A methionine lies on a helix of the target, a clostridial cytotoxic translational repressor from a toxin-antitoxin stability system. It shares the site with several phenylalanines, charged side chains and a strand, and the design facing this surface is a 64-residue minibinder.

Target sequence: MTRRFRSTRKFDKQFKQLTSKTFKQAQKTIEIFMSDPTHPSLRYKKIQGTDNFYEISVNMSIRIIIEITIEASDQINTLYIIGTHDDVFPPK

Starting binder: QKKVLYKYIGAMFDLKDGRVYMHVSDPDKYYGLIVEGKDKKEARKKAEELVAEWEKEKEEEENN

Predicted structure:
């Protein structure tokens, strides 16, 4: 099973609007997630009440919400939204 | 060729195993895509090809 990655328009807009510091932190977090989703710094976990949404942590306040779907035996990881807990939870 | 191809390039991700991902997004119409290369050169080529496809689609929409 191959892991593939994409993003939503909402994520792309939010990602572009991050401060320079948070942008670099998010970029590093995404690199880790793509290389090793089990890395403990991610705090990678399923969001209760959803079928296929997950959360990783950029820092103490900023989260990335990830949707996971299966397409032709590939696992598609969609960077769905990024922001503070109140901005991203529940995922819209 | 004179288009601003790189206005669509969001970020580049360097993986520990040497692979490179490039985030390509169109703020106007499409959700973003992340293309993978075995190195920066391949990832950039794939990203540029994707941007060219998106620009062609926009031109067709304007002409219809």
């Amino acid at each position: 099973m191959t892991r593939r990655f994409r993003s939503t328009r909402k994520f792309d807009k939010q990602f572009k609007q991050l401060t320079s510091k948070t942008f670099k932190q998010a970029q590093k977090t995404i690199e880790i997630f793509m290389s090793d989703p089990t890395h403990p710094s991610l705090r990678y976990k399923k969001i209760q009440g959803t079928d296929n949404f997950y959360e990783i942590s950029v820092n103490m306040s900023i989260r990335i919400i990830i949707e996971i779907t299966i397409e032709a035996s590939d696992q598609i990881n969609t960077l769905y939204i990024i922001g503070t807990h109140d901005d991203v939870f529940p995922p819209k | 060729q004179k288009k601003v191809l790189y206005k669509y390039i969001g970020a580049m991700f360097d993986l520990k195993d040497g692979r490179v991902y490039m985030h390509v997004s169109d703020p106007d119409k499409y959700y973003g895509l992340i293309v993978e290369g075995k190195d920066k050169k391949e990832a950039r080529k794939k990203a540029e090809e994707l941007v060219a496809e998106w620009e062609k689609e926009k031109e067709e929409e304007e002409n219809n």

All structures here are computed, and every outcome is judged from the modelled interface rather than measured. Each step makes substitutions in the parent, the best binder so far.

The first step changes F to Y at position 13, in the binder's first strand, where the ring rests against target Q27, I30, E31 and M34. The predicted verdict on binding is strongly unfavorable, and the parent stays. The variant has no reliable placement. Tyrosine adds only a hydroxyl, so the site probably has little room for a polar group at the ring's tip.

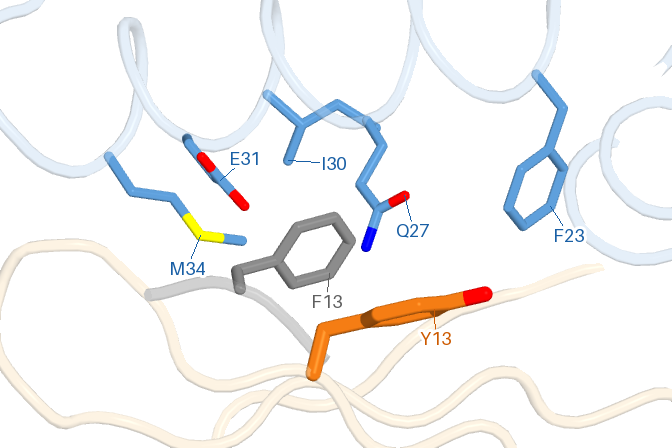
F to Y at position 13 on the parent's pose, with the old side chain gray, the new one orange, and target F23, Q27, I30, E31 and M34 blue. Each close-up shows one of several predicted models, with close polar atoms joined by dashes; the description keeps to bonds found in a majority of the models.

Step two changes Y to T at position 30, a loop residue that grazes target R9. The variant is predicted to perform better and becomes the parent. Binder T30 forms a hydrogen bond with target R9, backbone to backbone, while binder G32 loses its bond to target D12. The smaller residue may let the loop settle differently.

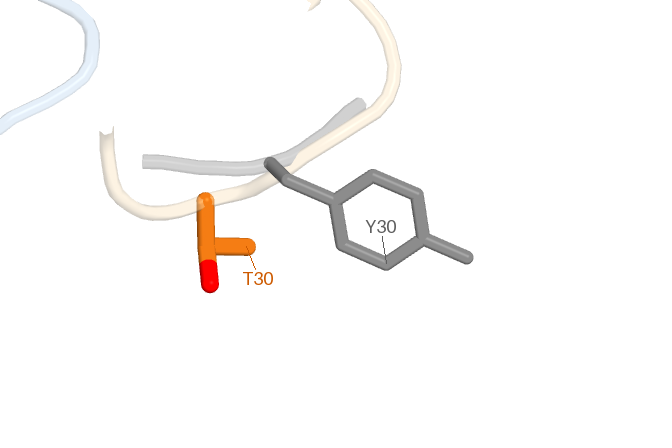
Y to T at position 30, with no target residue near enough to draw.

Step three changes F to D at position 13 and L to E at position 15. Both original residues touch target M34, and the leucine also reaches target S35. Modelled binding is greatly reduced, and the pair is dropped. No dependable complex emerges, plausibly because two carboxylates are costly to bury and would repel target E31.

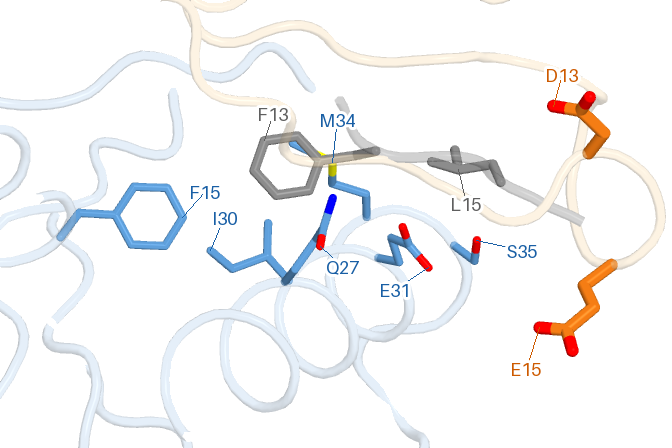
F to D at position 13 and L to E at position 15 on the parent's pose, near target I30, E31, M34 and S35.

Step four changes Y to P at position 31, which leans on target R6 from the third strand. The computed interaction is neither clearly stronger nor weaker, so the parent stays. Proline keeps that contact, suggesting that the aromatic ring is dispensable. Binder T30 loses its bond to target R9, so that bond alone may not explain step two.

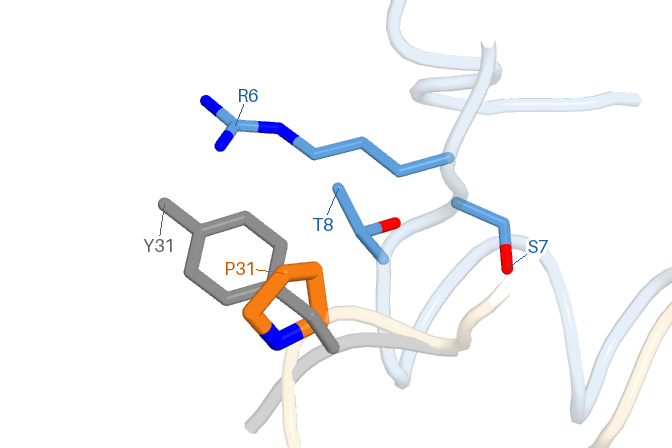
Y to P at position 31, beside target R6, S7 and T8.

Step five changes G to A at position 32, whose backbone hydrogen-bonds to that of target S7. The substitution sharply decreases predicted affinity and is discarded. The model cannot place this variant with confidence. Where two backbones approach so closely, even a methyl group may be too much.

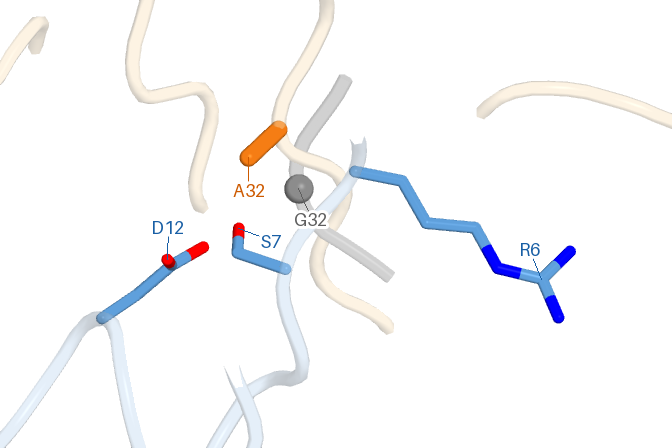
G to A at position 32 on the parent's pose, with target R6, S7 and D12.

Step six changes G to V at position 10 and D to I at position 14. The glycine only brushes target F23, and the aspartate's backbone bonds to target E31. The binder is now expected to bind far more readily, and both substitutions carry forward. Binder V10 lies against target F15 and K16, binder I14 keeps the backbone bond, and binder H23 gains contact with target F11. Added nonpolar contact, two strand-favoring residues and one less acid near target E31 could all contribute, so neither substitution takes sole credit.

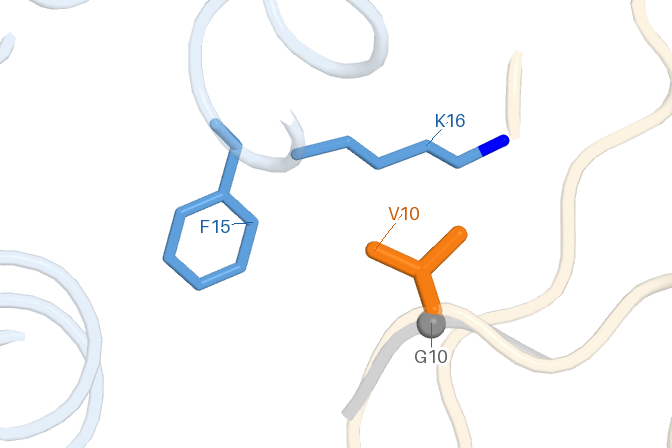
G to V at position 10, with target F15 and K16.

Step seven changes V to G at position 10 and M to G at position 12. The valine covers target F15 and K16, and the methionine's backbone bonds to target Q27. The computed verdict is heavily unfavorable, and the parent stands. Position 12 keeps its bond, but position 10 loses steady contact and binder H23 leaves target F11. Lost packing and a floppier strand are both plausible causes.

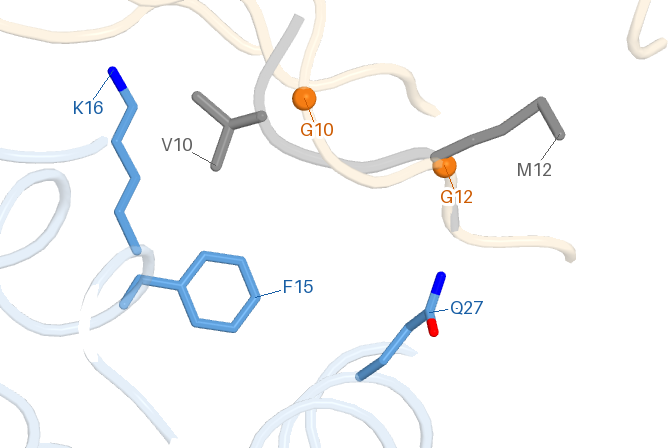
V to G at position 10 and M to G at position 12, with target F15, K16 and Q27.

Step eight changes Y to P at position 21, a second-strand residue touching target F5 and M34. In the prediction, this variant performs far worse than the parent and is set aside. Its placement is uncertain. Proline removes both the aromatic ring and a backbone hydrogen-bond donor, so it may disturb the binder's sheet as well as the interface.

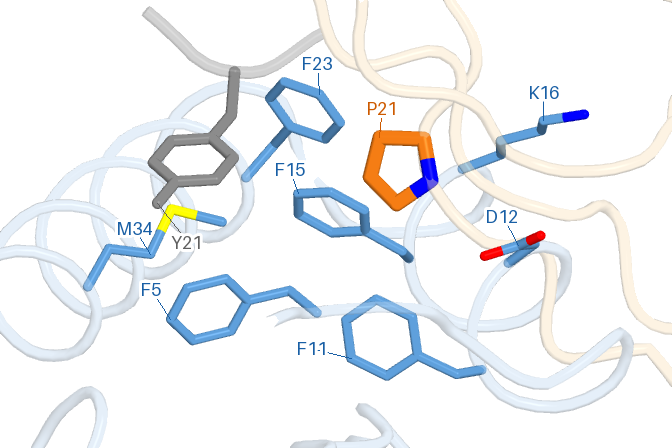
Y to P at position 21 on the parent's pose, with target residues including F5, F11, F15 and M34.

Step nine changes K to R at position 29, a loop residue in marginal contact with target R9. Predicted binding improves, and this variant becomes the parent. Binder R29 bonds to target R9 through its backbone, and binder Y31 gains contact with target R6. Binder G32 loses a bond to target S7, although their backbones stay paired. The benefit may come from loop positioning, since the charge is unchanged.

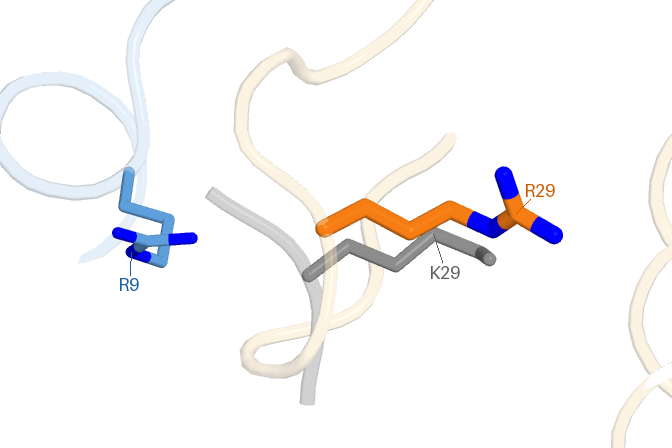
K to R at position 29, with target R9.

Step ten changes R to M at position 19, which scarcely reaches target M34, and G to A at position 32, the partner of target S7. Relative to the parent, the modelled interaction is much weaker, and neither substitution is kept. No trustworthy pose results. The alanine had this effect alone in step five, so little can be concluded about the methionine.

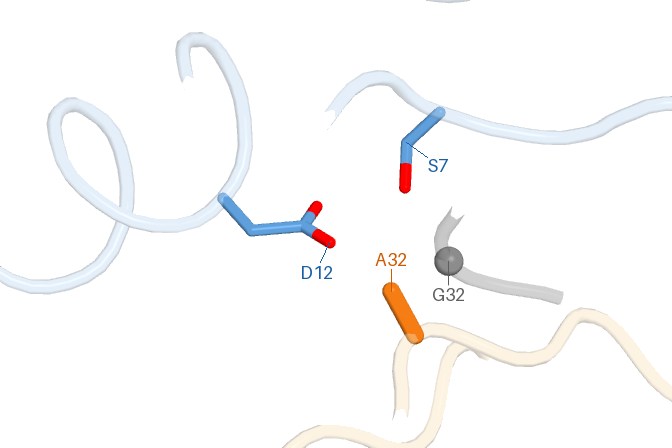
G to A at position 32 on the parent's pose, with target S7 and D12.

Step eleven changes V to E at position 10, next to target F15 and K16. The substitution decreases expected affinity, so valine stays. Glutamate forms a salt bridge with target K16 but gives up the valine's packing, and binder H23 shifts from target F11 to F15. An exposed ion pair apparently does not repay the lost nonpolar contact, even with contacts gained elsewhere.

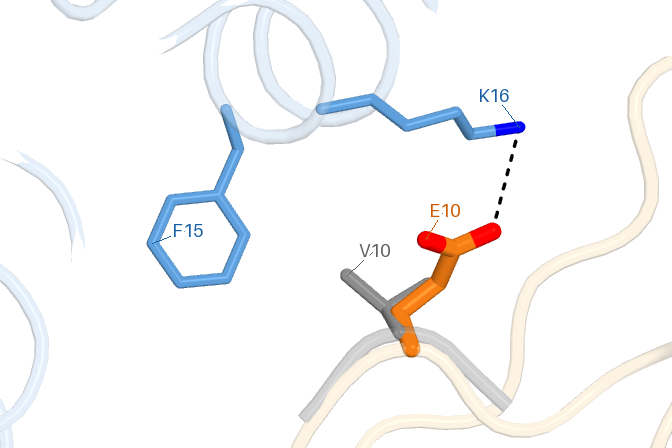
V to E at position 10, with target F15 and K16.

Step twelve changes L to V at position 15, which touches target E31, M34 and S35. The binder is predicted to bind much as before, and leucine is retained. Valine no longer reaches target E31 but still covers the other two, which may be all this position needs.

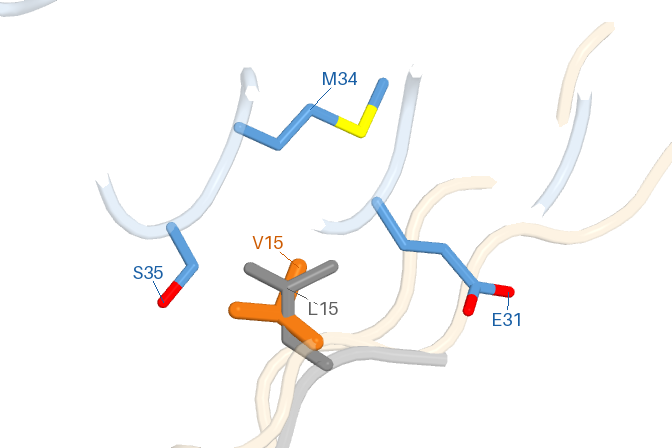
L to V at position 15, with target E31, M34 and S35.

Step thirteen changes V to W at position 10, again beside target F15 and K16. The modelled verdict is strongly unfavorable, and the parent remains. Tryptophan touches the same residues, while binder H23 loses target F11 and binder I34 gains target M34. These contacts hardly explain so large a loss, though the bulky ring may unsettle the surrounding fit.

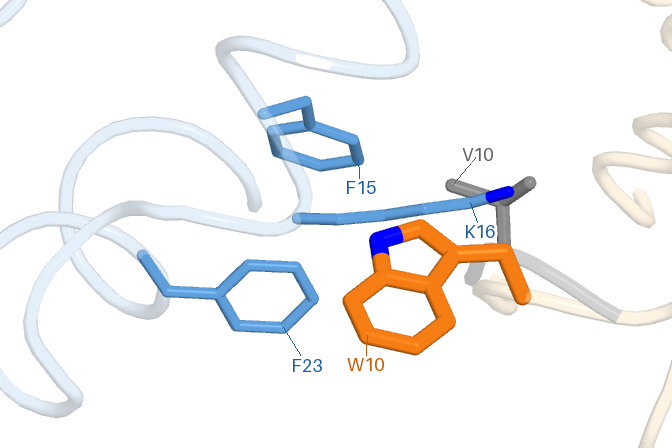
V to W at position 10, with target F15, K16 and F23.

Step fourteen changes F to R at position 13 and L to H at position 15, which together cover target F15, Q27, I30, E31, M34 and S35. The variant is computed to perform far worse and is dropped. Arginine forms a salt bridge and histidine a hydrogen bond with target E31, but their other contacts vanish, as do the backbone bonds from binder M12 and I14. The polar pair seems to draw the strand out of its nonpolar seat.

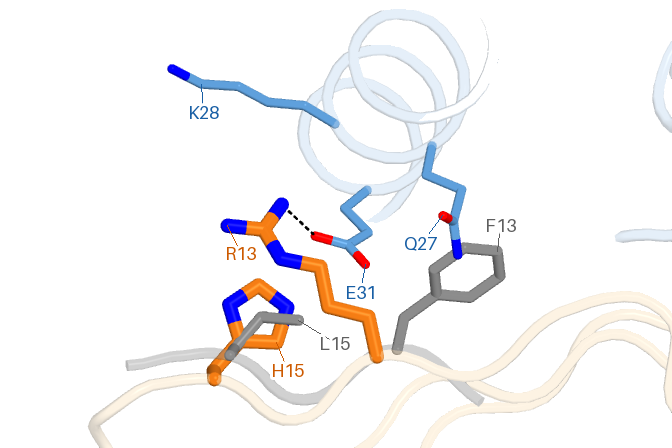
F to R at position 13 and L to H at position 15, with the parent laid onto the new pose near target Q27, K28 and E31.

Step fifteen changes S to N at position 25, which touches and hydrogen-bonds to target D12, and Y to D at position 31, against target R6. Predicted binding is reduced, and the parent is kept. Asparagine preserves the serine's contacts. Aspartate moves to target T8 and the backbone of target R9, while binder R29 loses its bond. Loop rearrangement may be the cost, but the two effects cannot be separated.

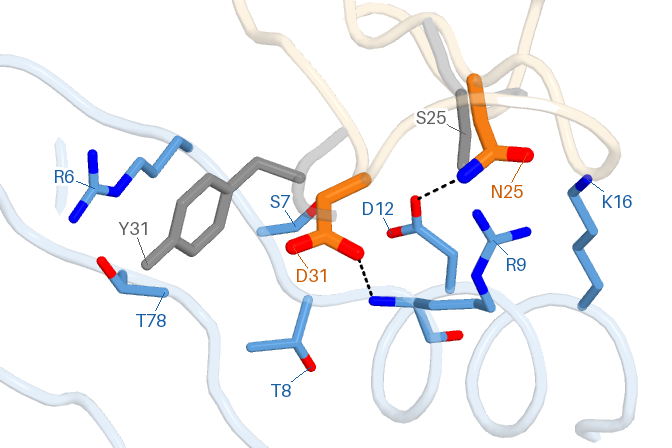
S to N at position 25 and Y to D at position 31, with target residues including R6, T8, R9 and D12.

Step sixteen changes I to N at position 14, whose backbone bonds to target E31, and L to S at position 15, against target E31, M34 and S35. The pair makes the computed interaction weaker and is not carried forward. The backbone bond survives, and both the serine and the backbone of binder K16 bond to target S35. These additions probably fail to offset lost leucine packing or a lower preference for a strand.

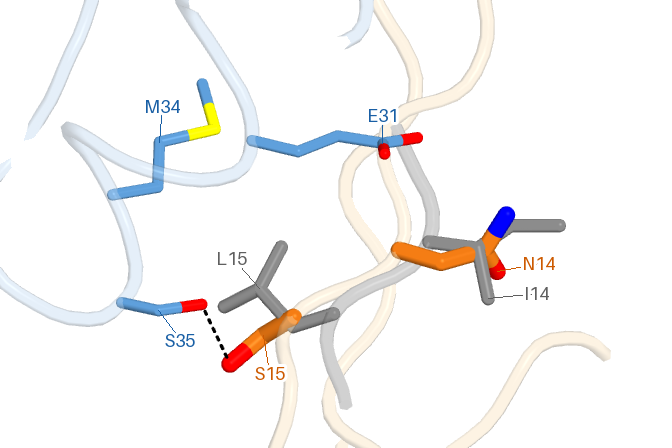
I to N at position 14 and L to S at position 15, with target E31, M34 and S35.

Step seventeen changes F to W at position 13, nestled among target F15, Q27, I30, E31 and M34, and Y to T at position 31, against target R6. Together they decrease predicted affinity, and the parent stays. Threonine keeps its contact, while tryptophan bonds to the backbone of target Q27 but loses target F15. Binder A11, I14 and L15 also lose contacts, suggesting that the larger ring displaces the strand, although its effect is not isolated.

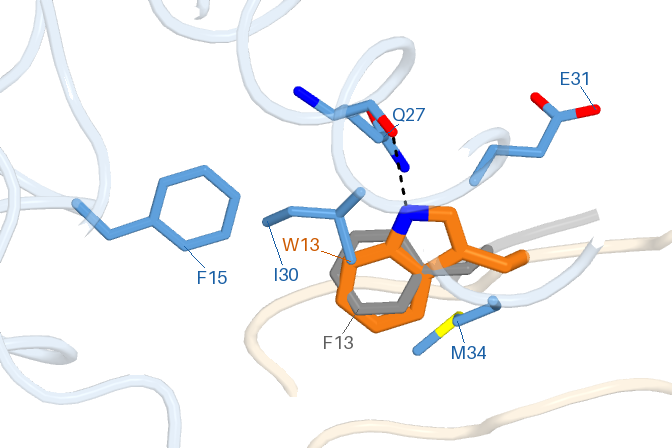
F to W at position 13, with target F15, Q27, I30, E31 and M34.

The best design overall comes from step nine. It carries V10, I14, R29 and T30, has a confidently modelled interface, and is predicted to bind far better than the start.

Final binder: QKKVLYKYIVAMFILKDGRVYMHVSDPDRTYGLIVEGKDKKEARKKAEELVAEWEKEKEEEENN

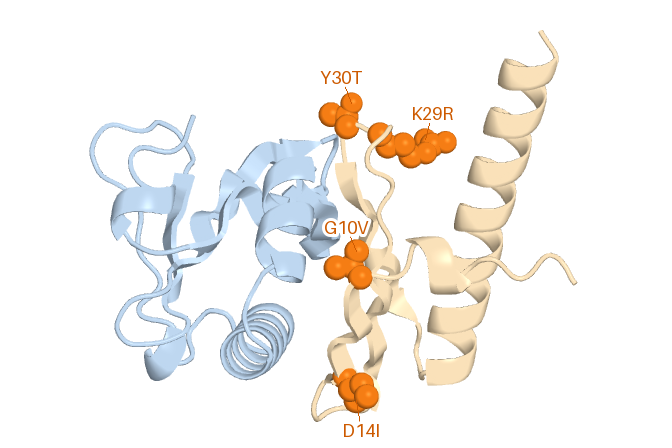
The final complex, with the target pale blue, the binder pale orange and the side chains that differ from the start as orange spheres.

The predictions favor a nonpolar first strand against the target's helical surface. On the binder, that means phenylalanine at position 13, compact valine at 10, and leucine or valine at 15, with the backbones of M12 and I14 bonding to target Q27 and E31. Binder Y21 and I34 cover target F5, while binder H23 and S25 supply hydrogen bonds to target D12. Glycine is favored at position 32, against target S7, as are arginine at 29 and threonine at 30 in the preceding loop. Position 31 appears more tolerant.

The predictions disfavor larger rings or charges at positions 10 and 13, proline at 21, and even a methyl group at 32. Variants that trade first-strand packing for salt bridges or hydrogen bonds consistently fare worse in the models.